Client: The target is S-adenosylmethionine decarboxylase proenzyme from Bacillales: MDTMGRHVISELWGCDFDKLNDMEFIEKTFVDAALKSGAEIREVAFHKFAPQGVSGVVIISESHLTIHSFPEHGYASIDVYTCGHLDPTIAADYIAEALGAQTRETIELPRGMGPIEIKQAKAL

The starting antibody Fv is: VH: QVQLQESGPGLVKPSQTLSLTCSFSGFSISNIYFRAGWIRQPSGKGLEWLAYITSSGSTRYNPSLKSRLTISKDTSKNQVSLKITSVTAADTAVYFCARDDFQGFDYWGQGTLVTVSS VL: DIQMTQSTSSLSASVGDRVTITCRASQRILKLVAWYQQKPGKAVKLLIYYASTLQSGVPSRFSGSGSGTDYTLTISSLQQEDFATYFCQQAHSLTRTFGQGTKLEIK

Predicted starting complex, target first:
């Protein structure tokens, strides 16, 4: 296998407090995002923090999707890392829309290519 | 008010090709998350998934039937089609089309009976 | 392929009963299971997805649970209109498979 990964990192701002604090909603959203991108899911693990916030991961055959939410700031940090022919922006865009992000900052890092070059993605 | 309607031949002779069409209303099959497929049910038996197609045209088939199946779409008519070649009596069933919302089939057609008989 | 087994093919019950239908997957499916209701002459209806999430418009007497390989559909107080055949279906693999179905009949 030629190991060439695409790693999208997104800062999601202006998200809805209730969505960012809802572990079941976030889990379903990330599972949906992974499936819509054509990924095969291997593991799912999510954790709700007190007093608020959710962290979690969906492990796919071709790497992973992760989140940590800060509902009190309307903010979530996410990453979508895929290998092979999968397009990580499909999942990243779906998640941003589902969480109600008003703005976002996104970069894409090509992985397994030697020096890391930052690739600027479209702003929301 | 998403609705799906199957259309098929009713009766097909053995060794011929079975052609089915599913018409969508209330939803565009050009939607980037669109996925739909076909499921069949022989009389008195369970449900067997056959194939799906996506908005981009990617397809997947039931491995036990793969060599005989072709799924396609016509975006201008908002339709999805299935062909099954070299049919036998074992292909007699009610055929359903359904929208695939990735975690489940959320809208189904009423089904169309296809009988394979000499 | 992932095999889905509904060990009970037919179940008799009365209106008002609590009914549980089980489904076992041949491997872990990470809650990626859906439940369907089929009545003669009607379109198949999605009831539950992701093991426990109720589809919009489905009465709250329906519920789902389970993890790993073992999943259940429960009807808390059976109504006349609930007599039907019920199927589970795994959505973990892109190659989808259904359980054999459980027919729920009037006792």
């Amino acid at each position: 296998m030629d190991t060439m990964g695409r790693h999208v990192i997104s800062e999601l701002w202006g998200c809805d407090f209730d969505k960012l604090n809802d572990m079941e909603f976030i889990e379903k959203t990330f599972v949906d995002a992974a499936l819509k991108s054509g990924a095969e899911i291997r593991e799912v693990a999510f954790h709700k923090f007190a007093p608020q916030g959710v962290s979690g991961v969906v492990i796919i055959s071709e790497s992973h999707l992760t989140i940590h939410s800060f509902p009190e700031h309307g903010y979530a940090s996410i990453d979508v890392y895929t290998c092979g022919h999968l397009d990580p922006t499909i999942a990243a865009d779906y998640i941003a829309e589902a969480l109600g992000a008003q703005t976002r900052e996104t970069i894409e890092l090509p992985r397994g290519m030697g020096p890391i070059e930052i690739k600027q993605a479209k702003a929301l | 008010q998403v609705q799906l309607q199957e259309s098929g031949p009713g009766l097909v002779k053995p060794s011929q090709t079975l052609s089915l069409t599913c018409s969508f209303s209330g939803f565009s099959i050009s939607n980037i998350y669109f996925r739909a497929g076909w499921i069949r049910q022989p009389s008195g038996k369970g449900l067997e998934w056959l194939a799906y197609i996506t908005s981009s045209g990617s397809t997947r088939y039931n491995p036990s039937l793969k060599s005989r199946l072709t799924i396609s779409k016509d975006t201008s008519k908002n339709q999805v089609s299935l062909k099954i070649t070299s049919v036998t009596a074992a292909d007699t069933a009610v055929y359903f089309c359904a929208r695939d919302d990735f975690q489940g089939f959320d809208y189904w057609g009423q089904g169309t009976l296809v009988t394979v008989s000499s | 392929d992932i095999q889905m087994t509904q060990s009970t093919s037919s179940l008799s019950a009365s209106v008002g009963d609590r009914v549980t239908i089980t489904c076992r997957a041949s491997q872990r499916i990470l809650k990626l299971v859906a439940w369907y209701q089929q009545k003669p002459g009607k379109a198949v209806k999605l009831l539950i997805y992701y093991a426990s999430t109720l589809q919009s418009g489905v009465p709250s007497r329906f519920s789902g649970s389970g993890s790993g390989t073992d999943y259940t559909l429960t009807i808390s107080s059976l109504q006349q209109e609930d007599f039907a055949t019920y199927f589970c279906q795994q959505a973990h693999s892109l190659t989808r498979t259904f359980g054999q179905g459980t027919k729920l009949e009037i006792k």

Where do they meet?

Consultant: The structures and the changes in binding are all computed, not measured. The site is mostly helical, running from target Glu24 to Lys36, with Tyr94 nearby and a loop and strand spanning Ile41 to Val44. The heavy chain meets target Asp32, Leu35, Lys36 and Tyr94; the light chain covers Glu27, Lys28, Val31 and Ile41 to Glu43. Numbering is sequential along each chain, without an antibody scheme.

Client: What does heavy-chain Tyr33Phe, in CDR-H1, do?

Consultant: Predicted binding is stronger, making this the current lead. The ring still rests against target Lys36 and Tyr94 and now reaches Ile90, so losing the hydroxyl may suit this largely nonpolar patch. Elsewhere, light-chain Thr53 gains a hydrogen bond to target Lys28.

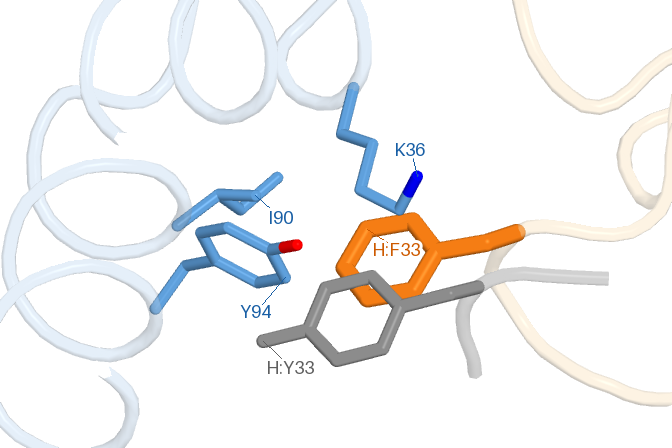
Heavy-chain Tyr33Phe, with the old side chain gray, the new one orange, and target Lys36, Ile90 and Tyr94 blue. Only one of the repeated predictions is pictured each time, with dashes for its possible hydrogen bonds; the description keeps to bonds found in a majority of the models.

Client: And light-chain Leu30Asp, in CDR-L1?

Consultant: Predicted binding is much weaker. Leucine lies against target Ile41 and Arg42, whereas aspartate gives up that packing and puts a negative charge near target Glu43. Repulsion probably adds to the loss.

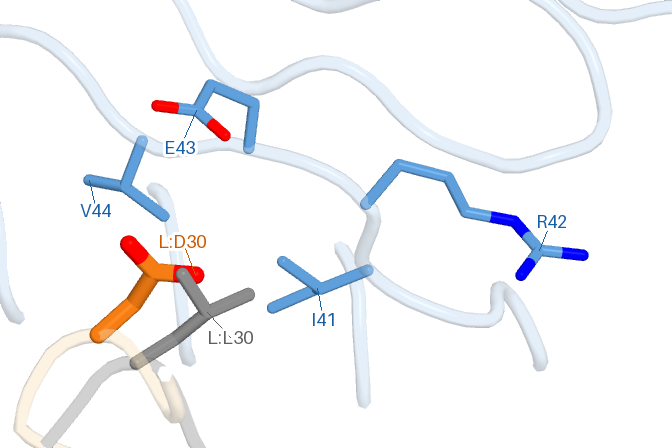
Light-chain Leu30Asp beside target Ile41, Arg42, Glu43 and Val44.

Client: How about heavy-chain Asp101Glu, in CDR-H3?

Consultant: Predicted binding is essentially unchanged, and aspartate stays. Its salt bridge to target Lys36 gives way to glancing contact with Asp32 and Lys36, suggesting the bridge contributes little overall.

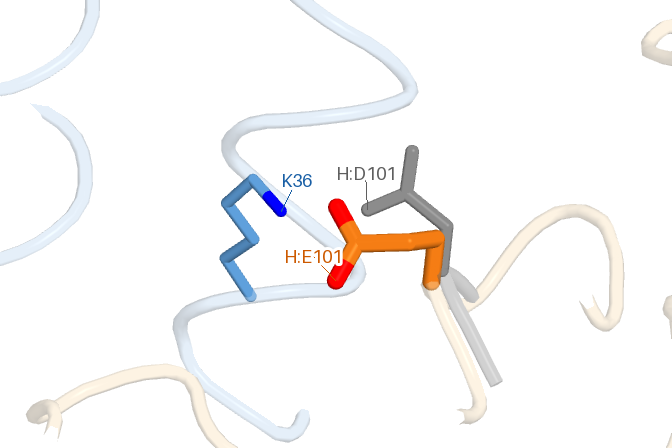
Heavy-chain Asp101Glu with target Lys36.

Client: What happens with light-chain Leu30Ala?

Consultant: It ranks lower than the current lead. Alanine only grazes target Ile41 and loses Arg42, although light-chain Leu32 now meets target Ile41. With no charge introduced, this suggests that leucine's bulk is itself useful.

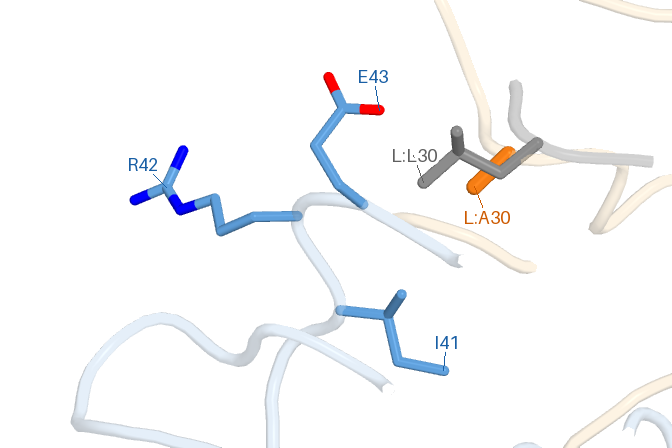
Light-chain Leu30Ala near target Ile41, Arg42 and Glu43.

Client: And light-chain Tyr50Trp, in CDR-L2?

Consultant: The predicted effect is strongly negative. Tyrosine hydrogen-bonds to target Glu27 while lying against Glu27, Lys28 and Val31. Tryptophan loses both the bond and the Lys28 contact, so a larger ring apparently cannot replace the well-placed phenol.

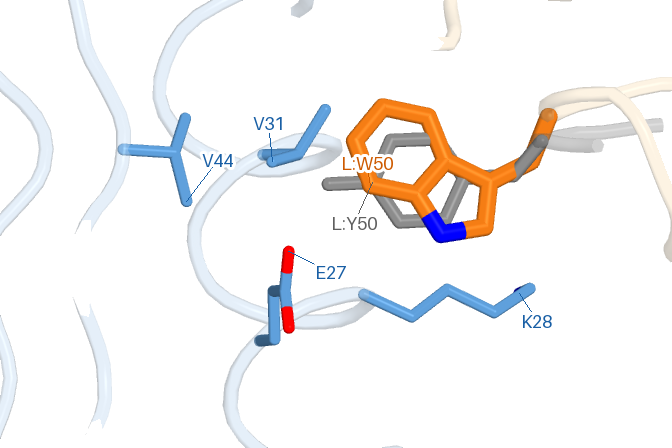
Light-chain Tyr50Trp with target Glu27, Lys28, Val31 and Val44.

Client: What about light-chain Tyr50Arg?

Consultant: It ranks far lower, so tyrosine remains. Arginine could in principle pair with target Glu27, but the complex cannot be modelled reliably, leaving its contacts unknown. Losing the ring's fit is one plausible cause.

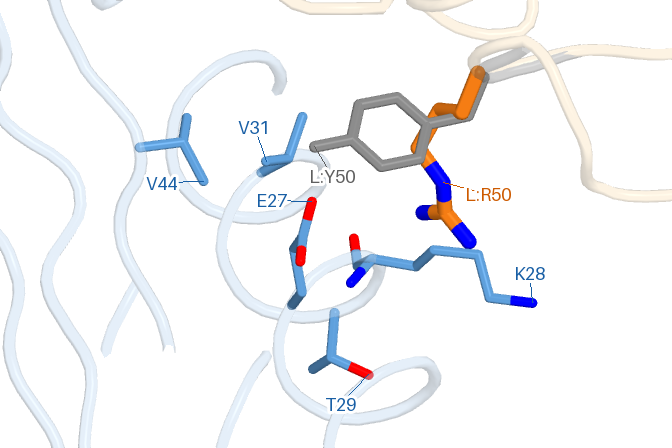
Light-chain Tyr50Arg, overlaid on the earlier design's pose, near target Glu27, Lys28 and Val31.

Client: How does heavy-chain Gln103Leu, in CDR-H3, fare?

Consultant: Predicted binding is improved, and the mutation joins the current lead. Glutamine, which hydrogen-bonds to target Asp32 in the starting design, rests against Leu35 going into this round. Leucine sits against target Asp32 instead, while light-chain Thr53 loses its hydrogen bond to target Lys28. A nonpolar side chain may be easier to bury against this helix than an amide.

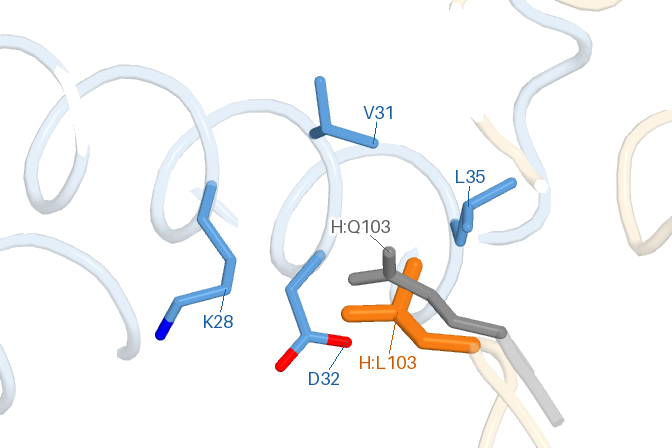
Heavy-chain Gln103Leu beside target Lys28, Val31, Asp32 and Leu35.

Client: And heavy-chain Asp101Gln?

Consultant: It ranks about level and is not adopted. Neutral glutamine only brushes target Asp32 and Lys36, again suggesting that the salt bridge is dispensable, perhaps because pairing charges barely repays taking them out of water.

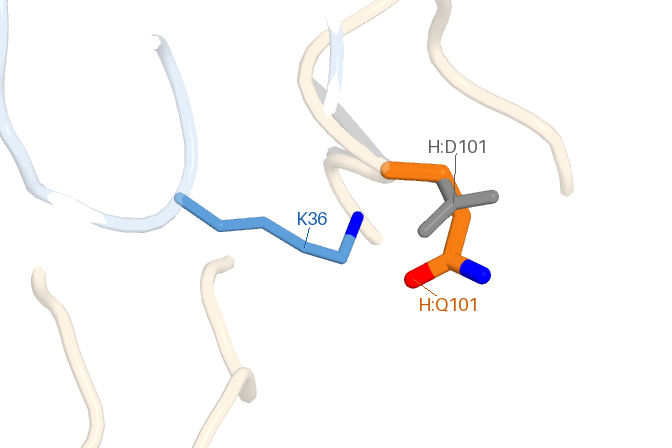
Heavy-chain Asp101Gln with target Lys36.

Client: What does heavy-chain Phe102Leu do in the same loop?

Consultant: Predicted binding is sharply reduced. Phenylalanine lies against target Leu35 and Lys36, and with leucine no dependable binding arrangement emerges. The broad ring may cover those side chains in a way leucine cannot.

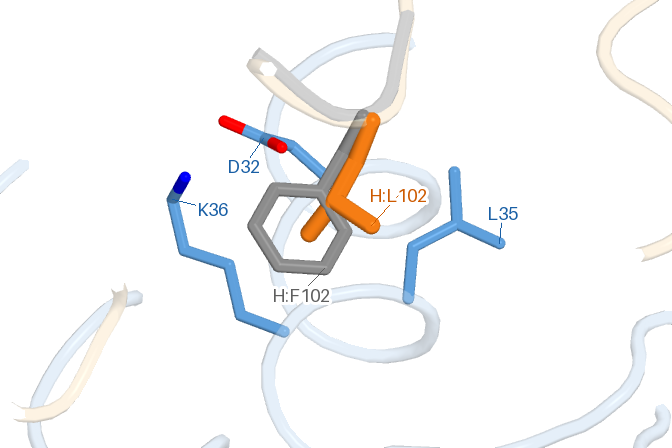
Heavy-chain Phe102Leu near target Asp32, Leu35 and Lys36.

Client: And heavy-chain Phe102Ile?

Consultant: Predicted binding is again much weaker, so phenylalanine stays. This variant's placement is also uncertain, but together the two rounds suggest that hydrophobicity alone is insufficient beside target Leu35 and Lys36.

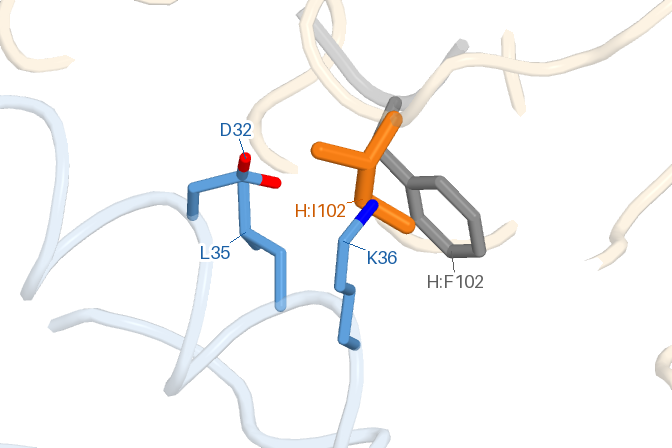
Heavy-chain Phe102Ile near target Asp32, Leu35 and Lys36.

Client: What about heavy-chain Thr54Asp + light-chain Ala91Gly, in CDR-H2 and CDR-L3?

Consultant: The predicted effect is positive, and both enter the current lead. Neither position makes consistent contact with the target before or after. The contacts therefore do not explain the gain, and neither mutation can take sole credit.

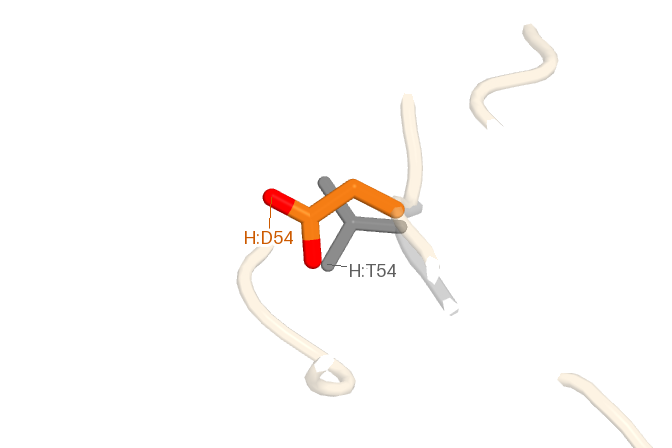
Heavy-chain Thr54Asp, with no target residue close enough to draw.

Client: How does light-chain Tyr49Asn + Tyr50Leu fare, where the framework meets CDR-L2?

Consultant: It ranks far lower and is dropped. In the current lead, light-chain Tyr49 leans on target Lys28, while its neighbor holds target Glu27, Lys28 and Val31. Removing both rings leaves no trustworthy model of the complex. That fits the earlier sensitivity at light-chain position 50, but does not isolate position 49.

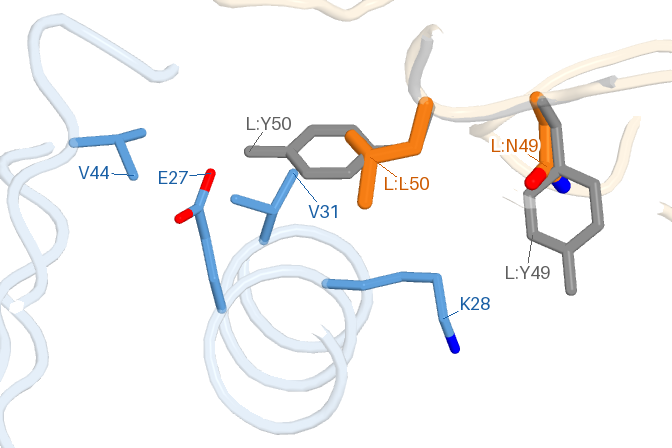
Light-chain Tyr49Asn + Tyr50Leu, overlaid on the earlier design's pose, with target Glu27, Lys28, Val31 and Val44.

Client: And heavy-chain Phe33Tyr + Asp101His?

Consultant: Predicted binding is reduced, so neither is kept. Tyrosine retains contact with target Lys36, Ile90 and Tyr94, while histidine loses the salt bridge and scarcely reaches Asp32 and Lys36. Light-chain His92 gains a hydrogen bond to the target Ile41 backbone. Since losing the bridge is tolerated in other rounds, the restored hydroxyl or histidine itself may be responsible.

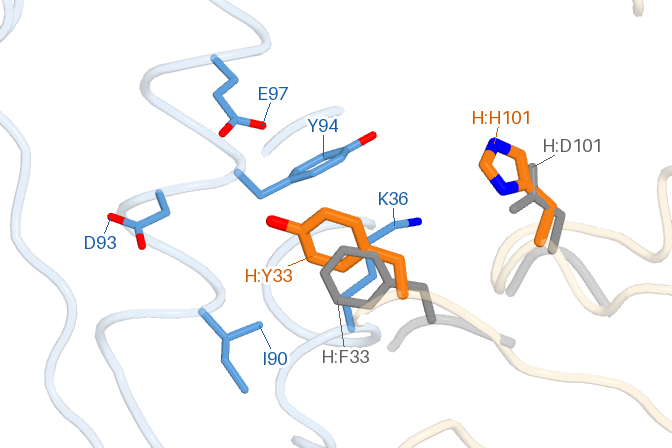
Heavy-chain Phe33Tyr + Asp101His with target Lys36, Ile90, Asp93, Tyr94 and Glu97.

Client: What happens with heavy-chain Leu103Gln + light-chain His92Val, in the two CDR3 loops?

Consultant: Predicted binding is weaker, and the current lead stands. Glutamine trades leucine's contacts, now target Lys28 and Asp32, for Leu35. Valine, like histidine, only skims target Ile41. Light-chain Leu30 gains contact with target Glu43, and at target Lys28, light-chain Thr53 gains a hydrogen bond while light-chain Tyr49 loses its packing. Undoing the earlier leucine gain is a plausible cause, though valine may contribute.

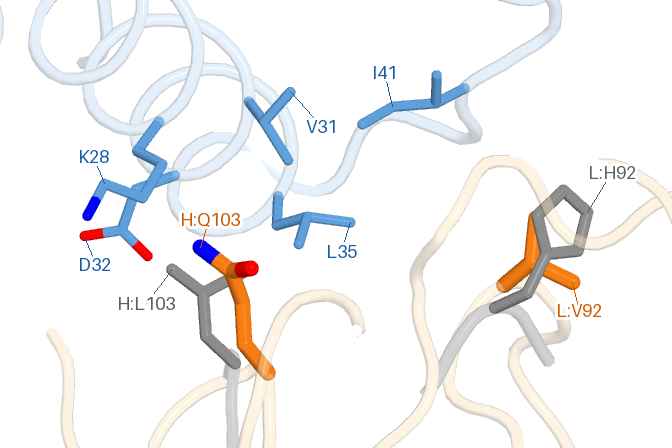
Heavy-chain Leu103Gln + light-chain His92Val with target Lys28, Val31, Asp32, Leu35 and Ile41.

Client: And heavy-chain Leu103Met?

Consultant: The predicted effect is roughly neutral, so leucine stays. Methionine keeps target Lys28 and Asp32 and adds Val31 and Leu35, but light-chain Tyr49 loses contact with target Lys28. That loss, or methionine's flexibility, may offset the wider reach.

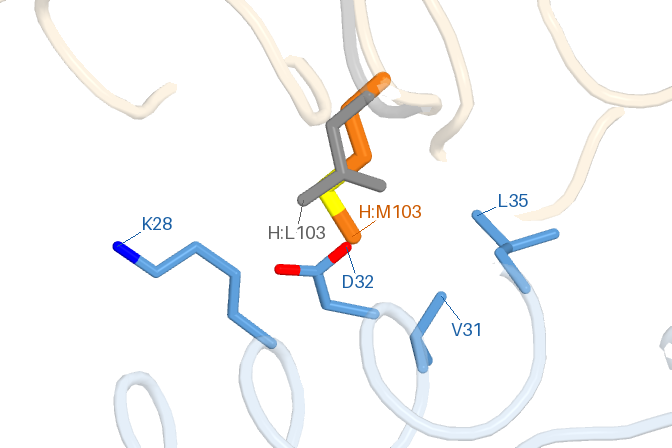
Heavy-chain Leu103Met beside target Lys28, Val31, Asp32 and Leu35.

Client: What about heavy-chain Phe33Tyr + light-chain His92Lys?

Consultant: Predicted binding is about unchanged, and the pair is not adopted. Tyrosine keeps target Lys36 and Tyr94 but loses Ile90, while lysine hydrogen-bonds to the target Ile41 backbone. Light-chain Tyr49 and Thr53 both lose their packing against target Lys28. Gains and losses may cancel, but this round cannot separate them.

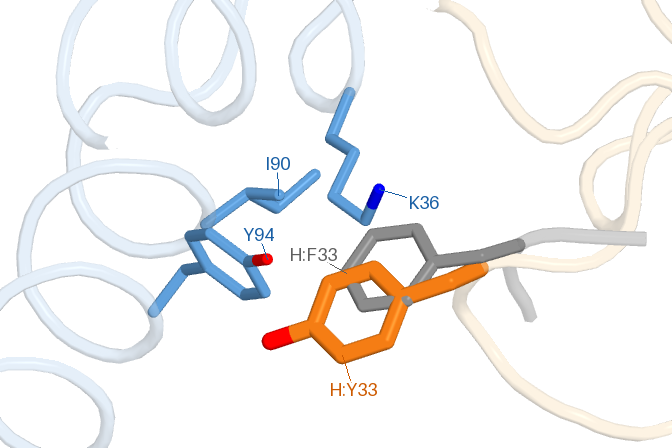
Heavy-chain Phe33Tyr with target Lys36, Ile90 and Tyr94.

Client: Which design ranks highest overall?

Consultant: The one carrying heavy-chain Tyr33Phe + Thr54Asp + Gln103Leu and light-chain Ala91Gly: VH: QVQLQESGPGLVKPSQTLSLTCSFSGFSISNIFFRAGWIRQPSGKGLEWLAYIDSSGSTRYNPSLKSRLTISKDTSKNQVSLKITSVTAADTAVYFCARDDFLGFDYWGQGTLVTVSS VL: DIQMTQSTSSLSASVGDRVTITCRASQRILKLVAWYQQKPGKAVKLLIYYASTLQSGVPSRFSGSGSGTDYTLTISSLQQEDFATYFCQQGHSLTRTFGQGTKLEIK

Its predicted binding is much stronger than the starting design's, and its interface is modelled with confidence.

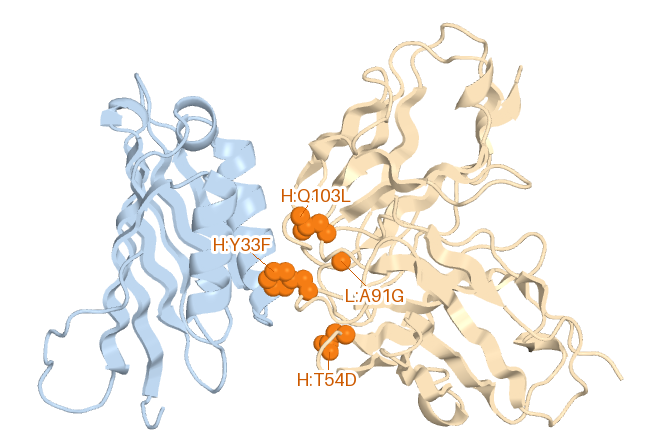
The whole final complex, with the target pale blue, the binder pale orange, and side chains that differ from the start as orange spheres.

Client: So what does this target want from a binder?

Consultant: The predictions favor two aromatic anchors: light-chain Tyr50, bonding to target Glu27 and covering Lys28 and Val31, and heavy-chain Phe102 against target Leu35 and Lys36. Around them, they favor nonpolar side chains: phenylalanine at heavy-chain 33, leucine or methionine at heavy-chain 103, and leucine at light-chain 30 beside target Ile41. Heavy-chain Asp54 and light-chain Gly91 are favored as a pair, for unexplained reasons.

Heavy-chain 101 accepts glutamate or glutamine despite losing its salt bridge. Light-chain Arg28 and Lys31 form salt bridges with target Glu43 and Glu27, respectively, but no round tests their importance.

The predictions argue against shrinking light-chain Leu30, and especially against putting a negative charge there near target Glu43. They also disfavor every replacement tried for the two anchors, even those that remain aromatic or hydrophobic.